The target is a eukaryotic protein annotated as a glutathione peroxidase, and the binder is a 122-residue nanobody.

Target sequence: MSAIAQLVEKTIAENVIAVFSKAYCPFCTRTKSLISTLPVKKEDVAILELDQMSNGSDIQDYLHKKTNQRSVPNVFVKQQHIGGNDDFHAAHSAGKIQKLLE

Starting nanobody: DVQLVESGGGLVQAGGSLRLSCAASGFTSGIYADYWGRQAPGKGREWVSGILGDGSYTAYASSVKGRFTISRDNAKNTLYLQMNNLKPEDTALYYCARITIDDDTDDDVIYWGQGTQVTVSS

Folding the sequences together gives this model.
């Protein structure tokens, strides 16, 4: 398993919520805003700002192979791939995120 | 040809106001987001404010919250930044950017304007 794969899989496995994000992206800002309203401890949320990491593009390449999604935000809740900002908000509106967090 | 063109910059006294515009043209329909950034002389780029293309969400850097307001006019395909209570530290080249998603690669693509200079004198 490559160093990139180890980093991504560990981030997803060890956190209730994992978000692969870019700090400049308003879609990512909106996703982070919704996460701040959820009943989850800050230490159980991992947010990797890929635009601020030298290996950010390699991480996106791995996520693309893993999930068929390269775009950010790329959201995981309880190790399930939720998707991007629209997918995350739709799942929240449908009550799916709340059920996963129980 | 896609294009983002900023305007409305200039010289203003501290405490004053300016309104920046960013006219977008040549873009196809789709989901996008816009943001304003700025770059002061000798410093890196700073994210200032963002808005989703449908207008449903806005966000601000803490340094400008309460003083700056981002908005858009969909009929004119134009992004705005209302800057109030300007301070000398707001002096920078202000640029707009648009983020789209490439349908083929599922990558985010950033388009940049050339910027408009804002200078705030004490």
């Amino acid at each position: 398993m490559s160093a990139i794969a180890q980093l991504v899989e560990k981030t997803i496995a060890e956190n209730v919520i994992a978000v692969f994000s870019k700090a400049y992206c308003p879609f990512c800002t909106r996703t982070k805003s919704l996460i701040s309203t959820l009943p989850v401890k800050k230490e159980d949320v991992a947010i990797l700002e890929l635009d601020q990491m030298s290996n950010g593009s390699d991480i996106q390449d791995y996520l693309h192979k893993k999930t068929n999604q390269r775009s950010v935000p790329n959201v995981f809740v309880k190790q399930q791939h939720i998707g991007g900002n629209d997918d995350f908000h739709a799942a929240h509106s449908a009550g799916k995120i709340q059920k996963l967090l129980e | 040809d896609v294009q983002l063109v900023e305007s409305g910059g200039g010289l203003v006294q501290a405490g004053g106001s300016l309104r920046l515009s960013c006219a977008a043209s040549g873009f196809t329909s789709g989901i996008y987001a816009d943001y304003w950034g700025r770059q002061a002389p000798g410093k890196g780029r700073e994210w200032v404010s963002g808005i989703l293309g449908d207008g449903s969400y806005t966000a601000y850097a803490s340094s400008v919250k309460g003083r700056f307001t981002i908005s858009r006019d969909n009929a004119k395909n134009t992004l705005y930044l209302q800057m109030n209570n300007l301070k000398p530290e707001d002096t920078a080249l202000y640029y707009c950017a648009r983020i789209t998603i490439d349908d083929d690669t599922d990558d985010d693509v950033i388009y940049w304007g050339q910027g408009t200079q804002v200078t705030v004198s004490s």

The site runs from a target loop carrying Lys22, Tyr24 and Cys25 into a helix bearing Pro26, Phe27, Thr29, Arg30 and Ser33. A second loop, with Arg70 and Ser71, meets the nanobody's CDR3. Numbering is sequential along each chain, with no antibody scheme applied. All structures and outcomes here are computed rather than measured, so read every change in binding as a prediction.

## Tyr57Phe

The binder's Tyr57, in CDR2, rests against target Thr29, Arg30 and Ser33 and hydrogen-bonds to the Thr29 backbone. True or false: would Tyr57Phe boost affinity?

Prediction: True, affinity goes up. Phe57 loses the hydrogen bond but keeps the packing, and binder Asp106 gains a bond to the target's Ser71 backbone. The ring seems to matter more than the hydroxyl. This variant becomes the running best.

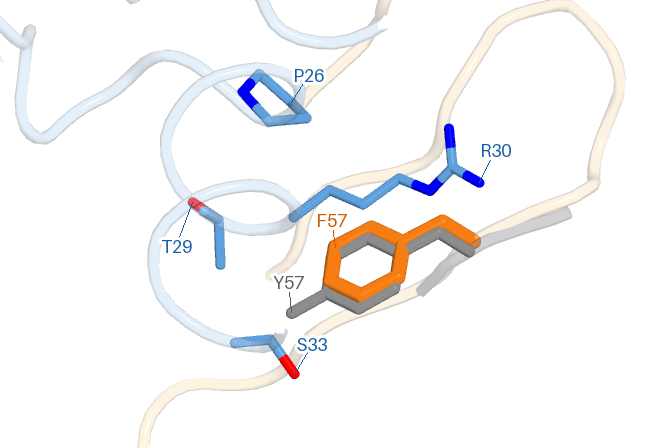
Tyr57Phe beside target Pro26, Thr29, Arg30 and Ser33, with the old side chain gray, the new one orange and target residues blue. These views use one predicted model apiece and draw its polar contacts as dashes; only those that persist from model to model count as bonds in the text.

## Asp106Trp

In CDR3, Asp106 hydrogen-bonds to the backbone of target Arg70 and Ser71. Does Asp106Trp hurt binding?

Prediction: Yes, it hurts. Only a backbone-to-backbone bond with Ser71 survives. A bulky indole probably cannot replace a small polar group along this loop.

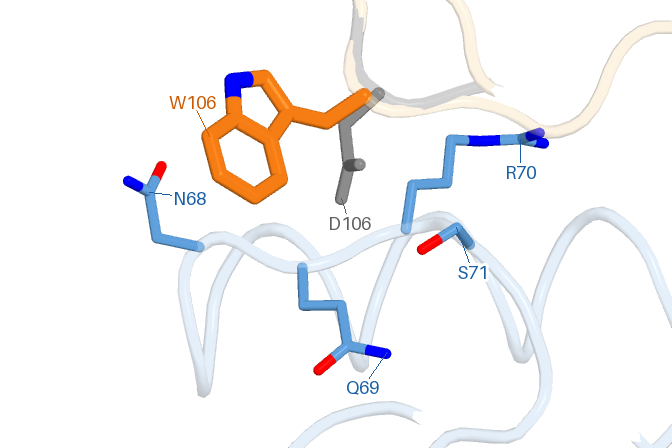
Asp106Trp with target Asn68, Gln69, Arg70 and Ser71.

## Gly50Phe

Gly50, in CDR2, only grazes target Pro26. What happens to binding if we go with Gly50Phe?

Prediction: It gets much weaker. The nanobody can no longer be placed reliably on the target, perhaps because a ring has no room where glycine sits.

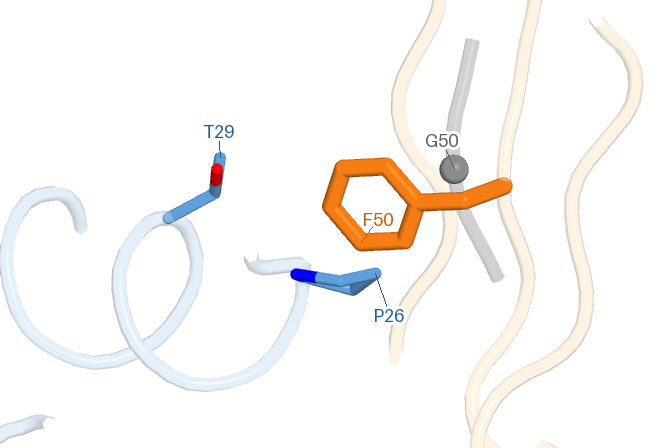
Gly50Phe with target Pro26 and Thr29.

## Ile51Phe

Next door, Ile51 also has only marginal contact with target Pro26. What does Ile51Phe do to affinity?

Prediction: It lowers it sharply. No dependable complex emerges, so contacts offer no explanation. This position usually faces into a nanobody's core, where extra bulk could distort CDR2.

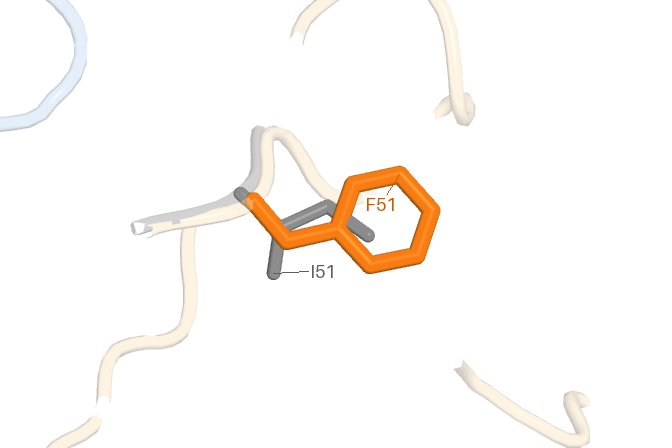
Ile51Phe, with no target residue near enough to draw.

## Phe57Asp

The running best lays Phe57 across target Thr29, Arg30 and Ser33. After Phe57Asp, how well does the nanobody bind?

Prediction: Probably far less well than before. Its position on the target becomes uncertain. Even with Arg30 nearby, a negative charge appears to be a poor substitute for a broad ring against the helix.

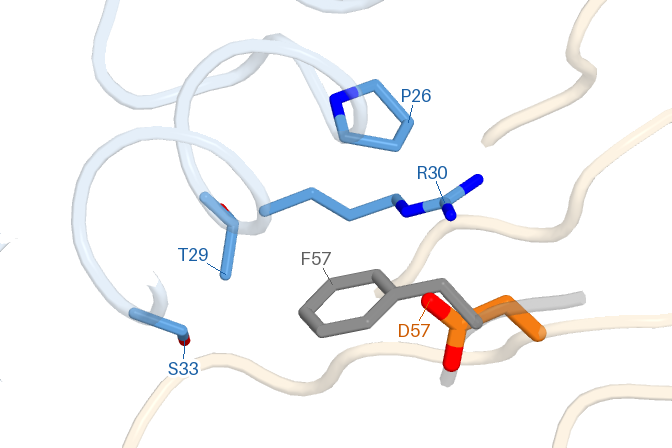
Phe57Asp with target Pro26, Thr29, Arg30 and Ser33.

## Ile31Lys

Ile31, in CDR1, leans on target Phe27. True or false: would Ile31Lys boost affinity?

Prediction: True, affinity rises. Lys31 keeps the Phe27 contact and also reaches target Asp86, packing against it and forming a salt bridge. Lysine likely suits the spot by offering a hydrocarbon stem to the ring and a positive tip to the acid.

Elsewhere, binder Asp106 rearranges its hydrogen bonds, and Asp108 gains contacts with target Ser71 and Val72. Ile31Lys/Tyr57Phe is now the running best.

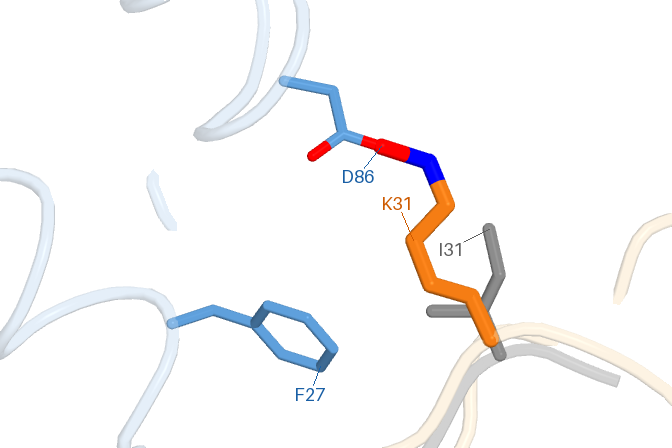
Ile31Lys with target Phe27 and Asp86.

## Ile99Tyr

Ile99, in CDR3, sits against target Tyr24. Does Ile99Tyr hurt binding?

Prediction: Yes, binding suffers. Tyr99 touches target Cys25 and Phe27 as well as Tyr24, but binder Lys31 stops packing against target Asp86, and binder Asp108 loses a bond to target Gln60. The larger side chain may nudge the rest of the interface out of place.

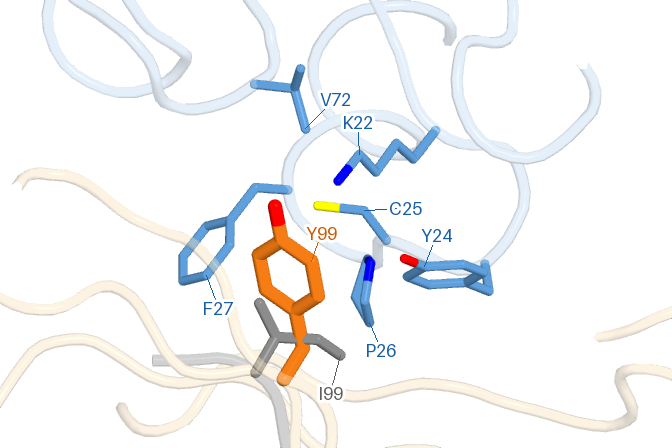
Ile99Tyr among target residues including Tyr24, Cys25 and Phe27.

## Ile99Leu

Leucine is the same size as the binder's Ile99, which contacts target Tyr24, but it branches differently. What happens to binding with Ile99Leu?

Prediction: It gets weaker. Leu99 leaves Tyr24 for target Cys25 and Phe27, and binder Lys31 again loses its packing against target Asp86. Together with the tyrosine result, this suggests that isoleucine's particular shape matters.

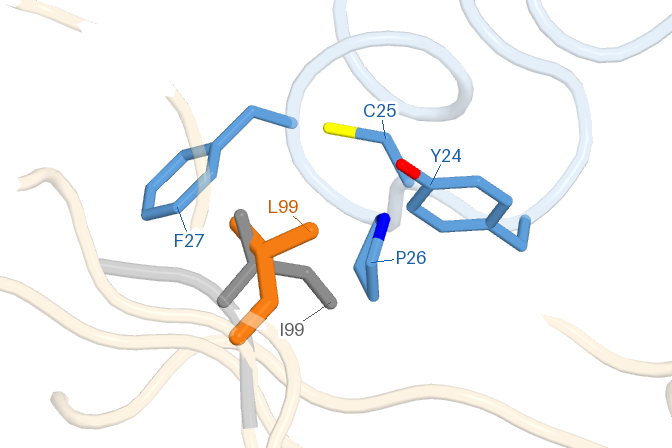
Ile99Leu with target Tyr24, Cys25, Pro26 and Phe27.

## Asp108Thr

CDR3's Asp108 forms a salt bridge with target Lys22, touches Ser71, and hydrogen-bonds to Gln60 and the Val72 backbone. What does Asp108Thr do to affinity?

Prediction: It lowers it. Thr108 makes only a hydrogen bond to Lys22. Neutral and branched close to the backbone, threonine seems unable to reach aspartate's other partners.

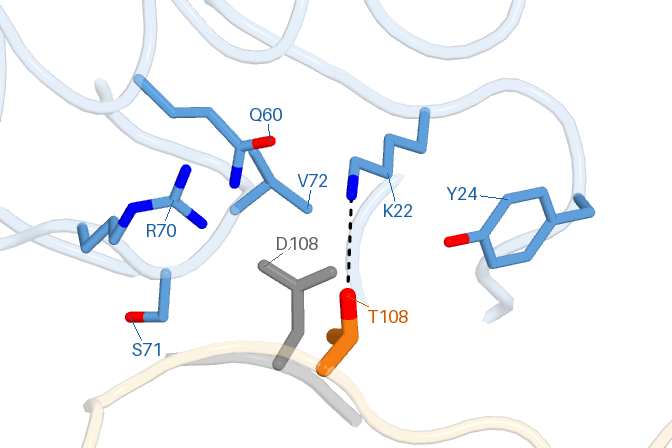
Asp108Thr among target residues including Lys22, Gln60, Ser71 and Val72.

## Ala33Trp

Ala33, in CDR1, nestles against target Pro26 and Phe27. After Ala33Trp, how well does the nanobody bind?

Prediction: Probably much less well. No convincing bound arrangement is found. A space that fits a methyl group is likely too tight for tryptophan.

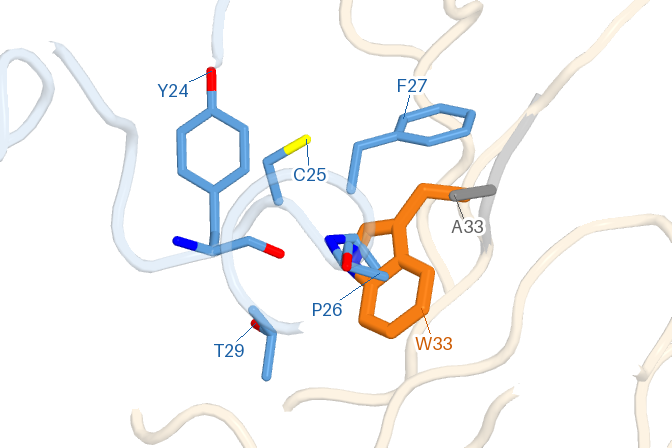
Ala33Trp laid onto the earlier design's pose, with target Tyr24, Cys25, Pro26, Phe27 and Thr29.

## Phe57Gly

Back in CDR2, Phe57 covers target Thr29, Arg30 and Ser33. True or false: would Phe57Gly boost affinity?

Prediction: False; affinity drops steeply. As with aspartate, the binding geometry is unresolved. Glycine adds no charge, so losing the ring is the likely common cause.

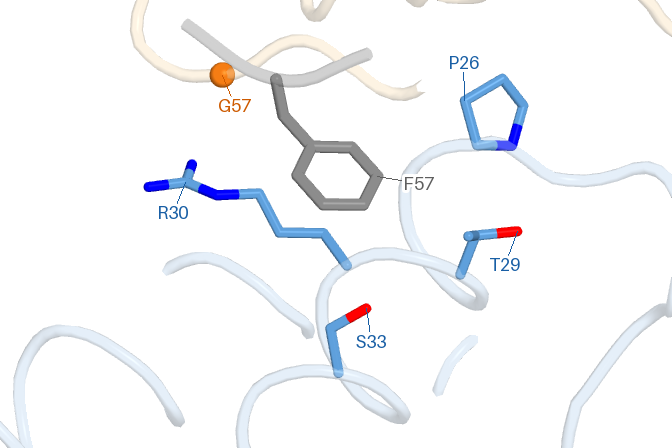
Phe57Gly with target Pro26, Thr29, Arg30 and Ser33.

## Asp106Gly

In the running best, Asp106 uses its own backbone to bond with that of target Arg70 and Ser71. Does Asp106Gly hurt binding?

Prediction: Yes, it does. Gly106 keeps only the Ser71 bond, and binder Asp108 lets go of target Ser71 and Val72 while gaining a bond to Tyr24. Aspartate may hold CDR3 in a shape that neither flexible glycine nor bulky tryptophan maintains.

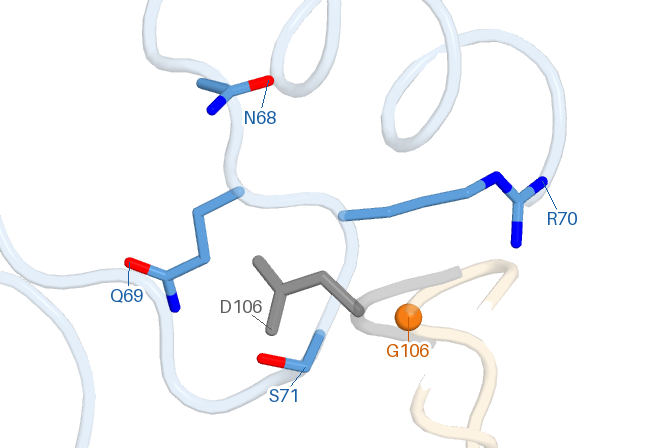
Asp106Gly with target Asn68, Gln69, Arg70 and Ser71.

## Asp108His

The binder's Asp108 engages target Lys22, Gln60, Ser71 and Val72. What happens to binding if we go with Asp108His?

Prediction: Nothing really; it is roughly unchanged. His108 gives up the salt bridge but keeps the Val72 backbone bond, hydrogen-bonds to target Tyr24 and touches Cys25. These contacts, which threonine lacks, may make up the difference. The running best keeps aspartate.

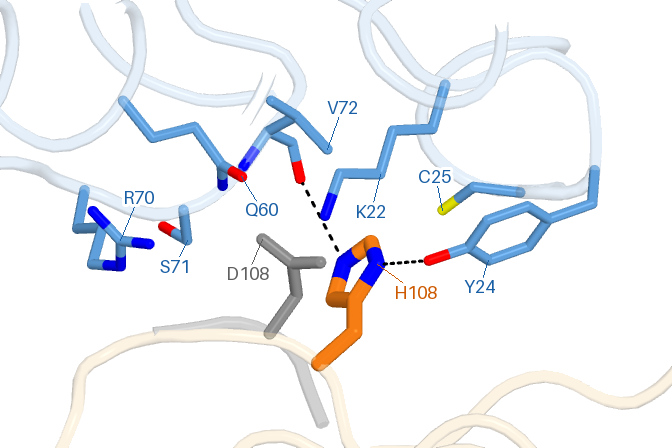
Asp108His among target residues including Lys22, Tyr24, Cys25 and Val72.

## Val109Phe

Val109, in CDR3, has no consistent contact with the target. What does Val109Phe do to affinity?

Prediction: It raises it. Phe109 makes no lasting contact either, but binder Ile101 now meets target Phe27, and binder Asp106 adds a hydrogen bond to target Ser71. The benefit is presumably indirect, through the shape of CDR3. The edit joins the running best.

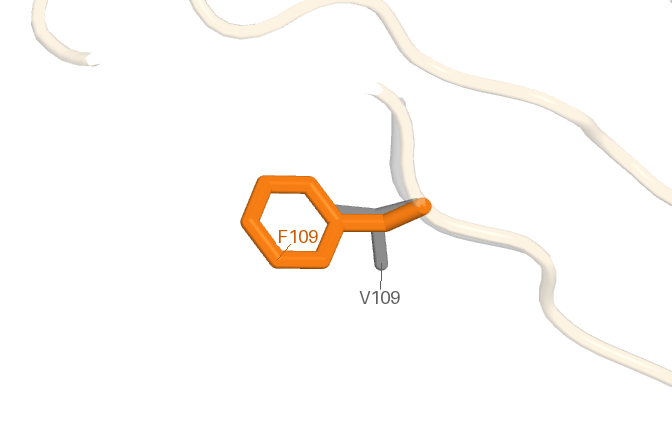
Val109Phe, with no target residue near enough to draw.

## Ile101Arg

CDR3's Ile101 now lies against target Phe27. After Ile101Arg, how well does the nanobody bind?

Prediction: Probably far less well than before. Arg101 leaves Phe27 to touch target Ser71 and bond with the Val72 backbone, while binder Asp108 loses its links to target Lys22 and Gln60. The long, charged side chain seems both to forfeit a hydrophobic contact and to disturb a polar network.

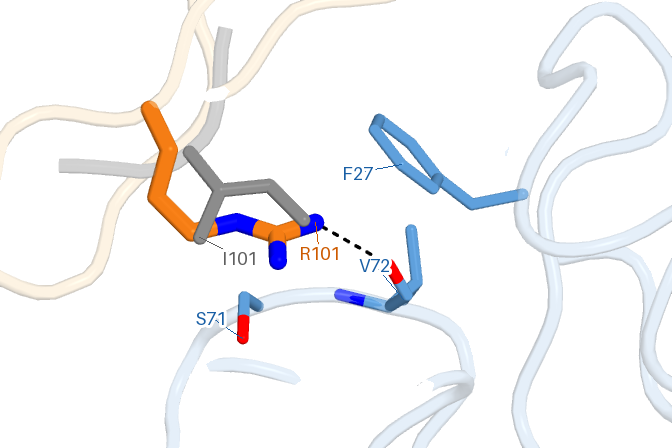
Ile101Arg with target Phe27, Ser71 and Val72.

## Asp108Tyr

In the running best, Asp108 still pairs with target Lys22, touches Ser71, and bonds to Gln60 and the Val72 backbone. True or false: would Asp108Tyr boost affinity?

Prediction: False; affinity falls sharply. Tyr108 presses against target Cys25, Ser71 and Val72 without any polar bond, and binder Asp106 loses its backbone-to-backbone pairing with target Arg70 and Ser71. Aspartate and histidine both bond to Val72, whereas threonine and tyrosine do not, which suggests that this bond matters more than the charge.

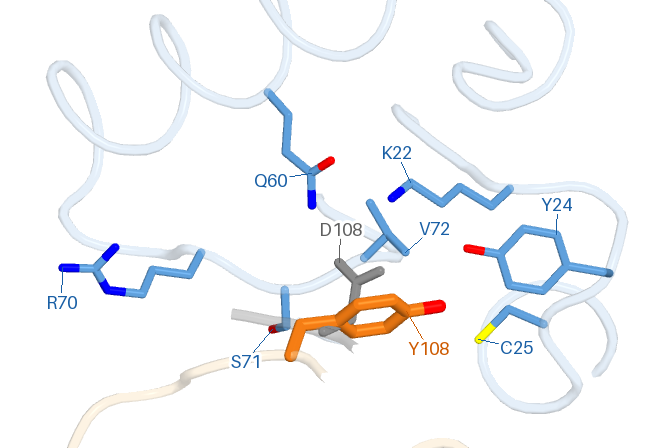
Asp108Tyr among target residues including Lys22, Cys25, Ser71 and Val72.

## What this target wants

The best design overall is Ile31Lys/Tyr57Phe/Val109Phe, predicted to bind far better than the starting nanobody.

Final sequence: DVQLVESGGGLVQAGGSLRLSCAASGFTSGKYADYWGRQAPGKGREWVSGILGDGSFTAYASSVKGRFTISRDNAKNTLYLQMNNLKPEDTALYYCARITIDDDTDDDFIYWGQGTQVTVSS

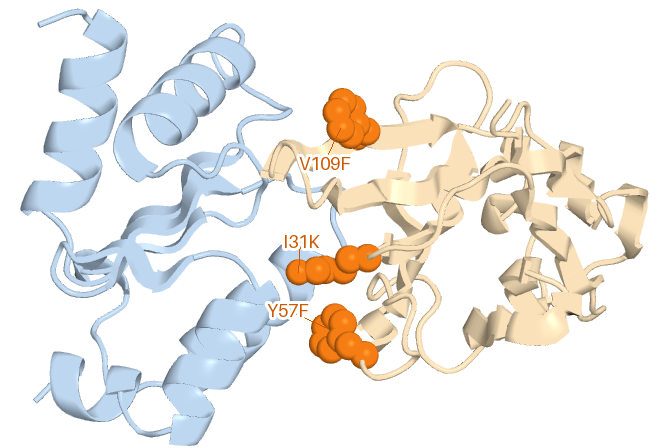
The final complex, with the target pale blue, the binder pale orange and side chains that differ from the start as orange spheres.

The predictions favor a snug hydrophobic center. Binder Tyr35, Trp47, Ile99 and Ile110 gather around target Tyr24. Binder Ala33 and Leu52 cover target Pro26 and Phe27, with Ile101 joining them at Phe27. Further along the helix, they favor an aromatic ring at binder position 57, preferably phenylalanine.

Around that center, they favor well-placed polar groups. Binder Lys31 pairs with target Asp86, binder Asp107 pairs with target Arg70, and binder Asp106 follows the backbone of target Arg70 and Ser71. Position 108 does best with aspartate or histidine, both of which bond to the target's Val72 backbone. Phenylalanine at 109 appears to help from outside the interface.

The predictions argue against bulky rings at binder positions 33, 50 and 51, losing the ring at 57, and swapping Ile99 for leucine or tyrosine. They also disfavor arginine at 101, glycine or tryptophan at 106, and threonine or tyrosine at 108.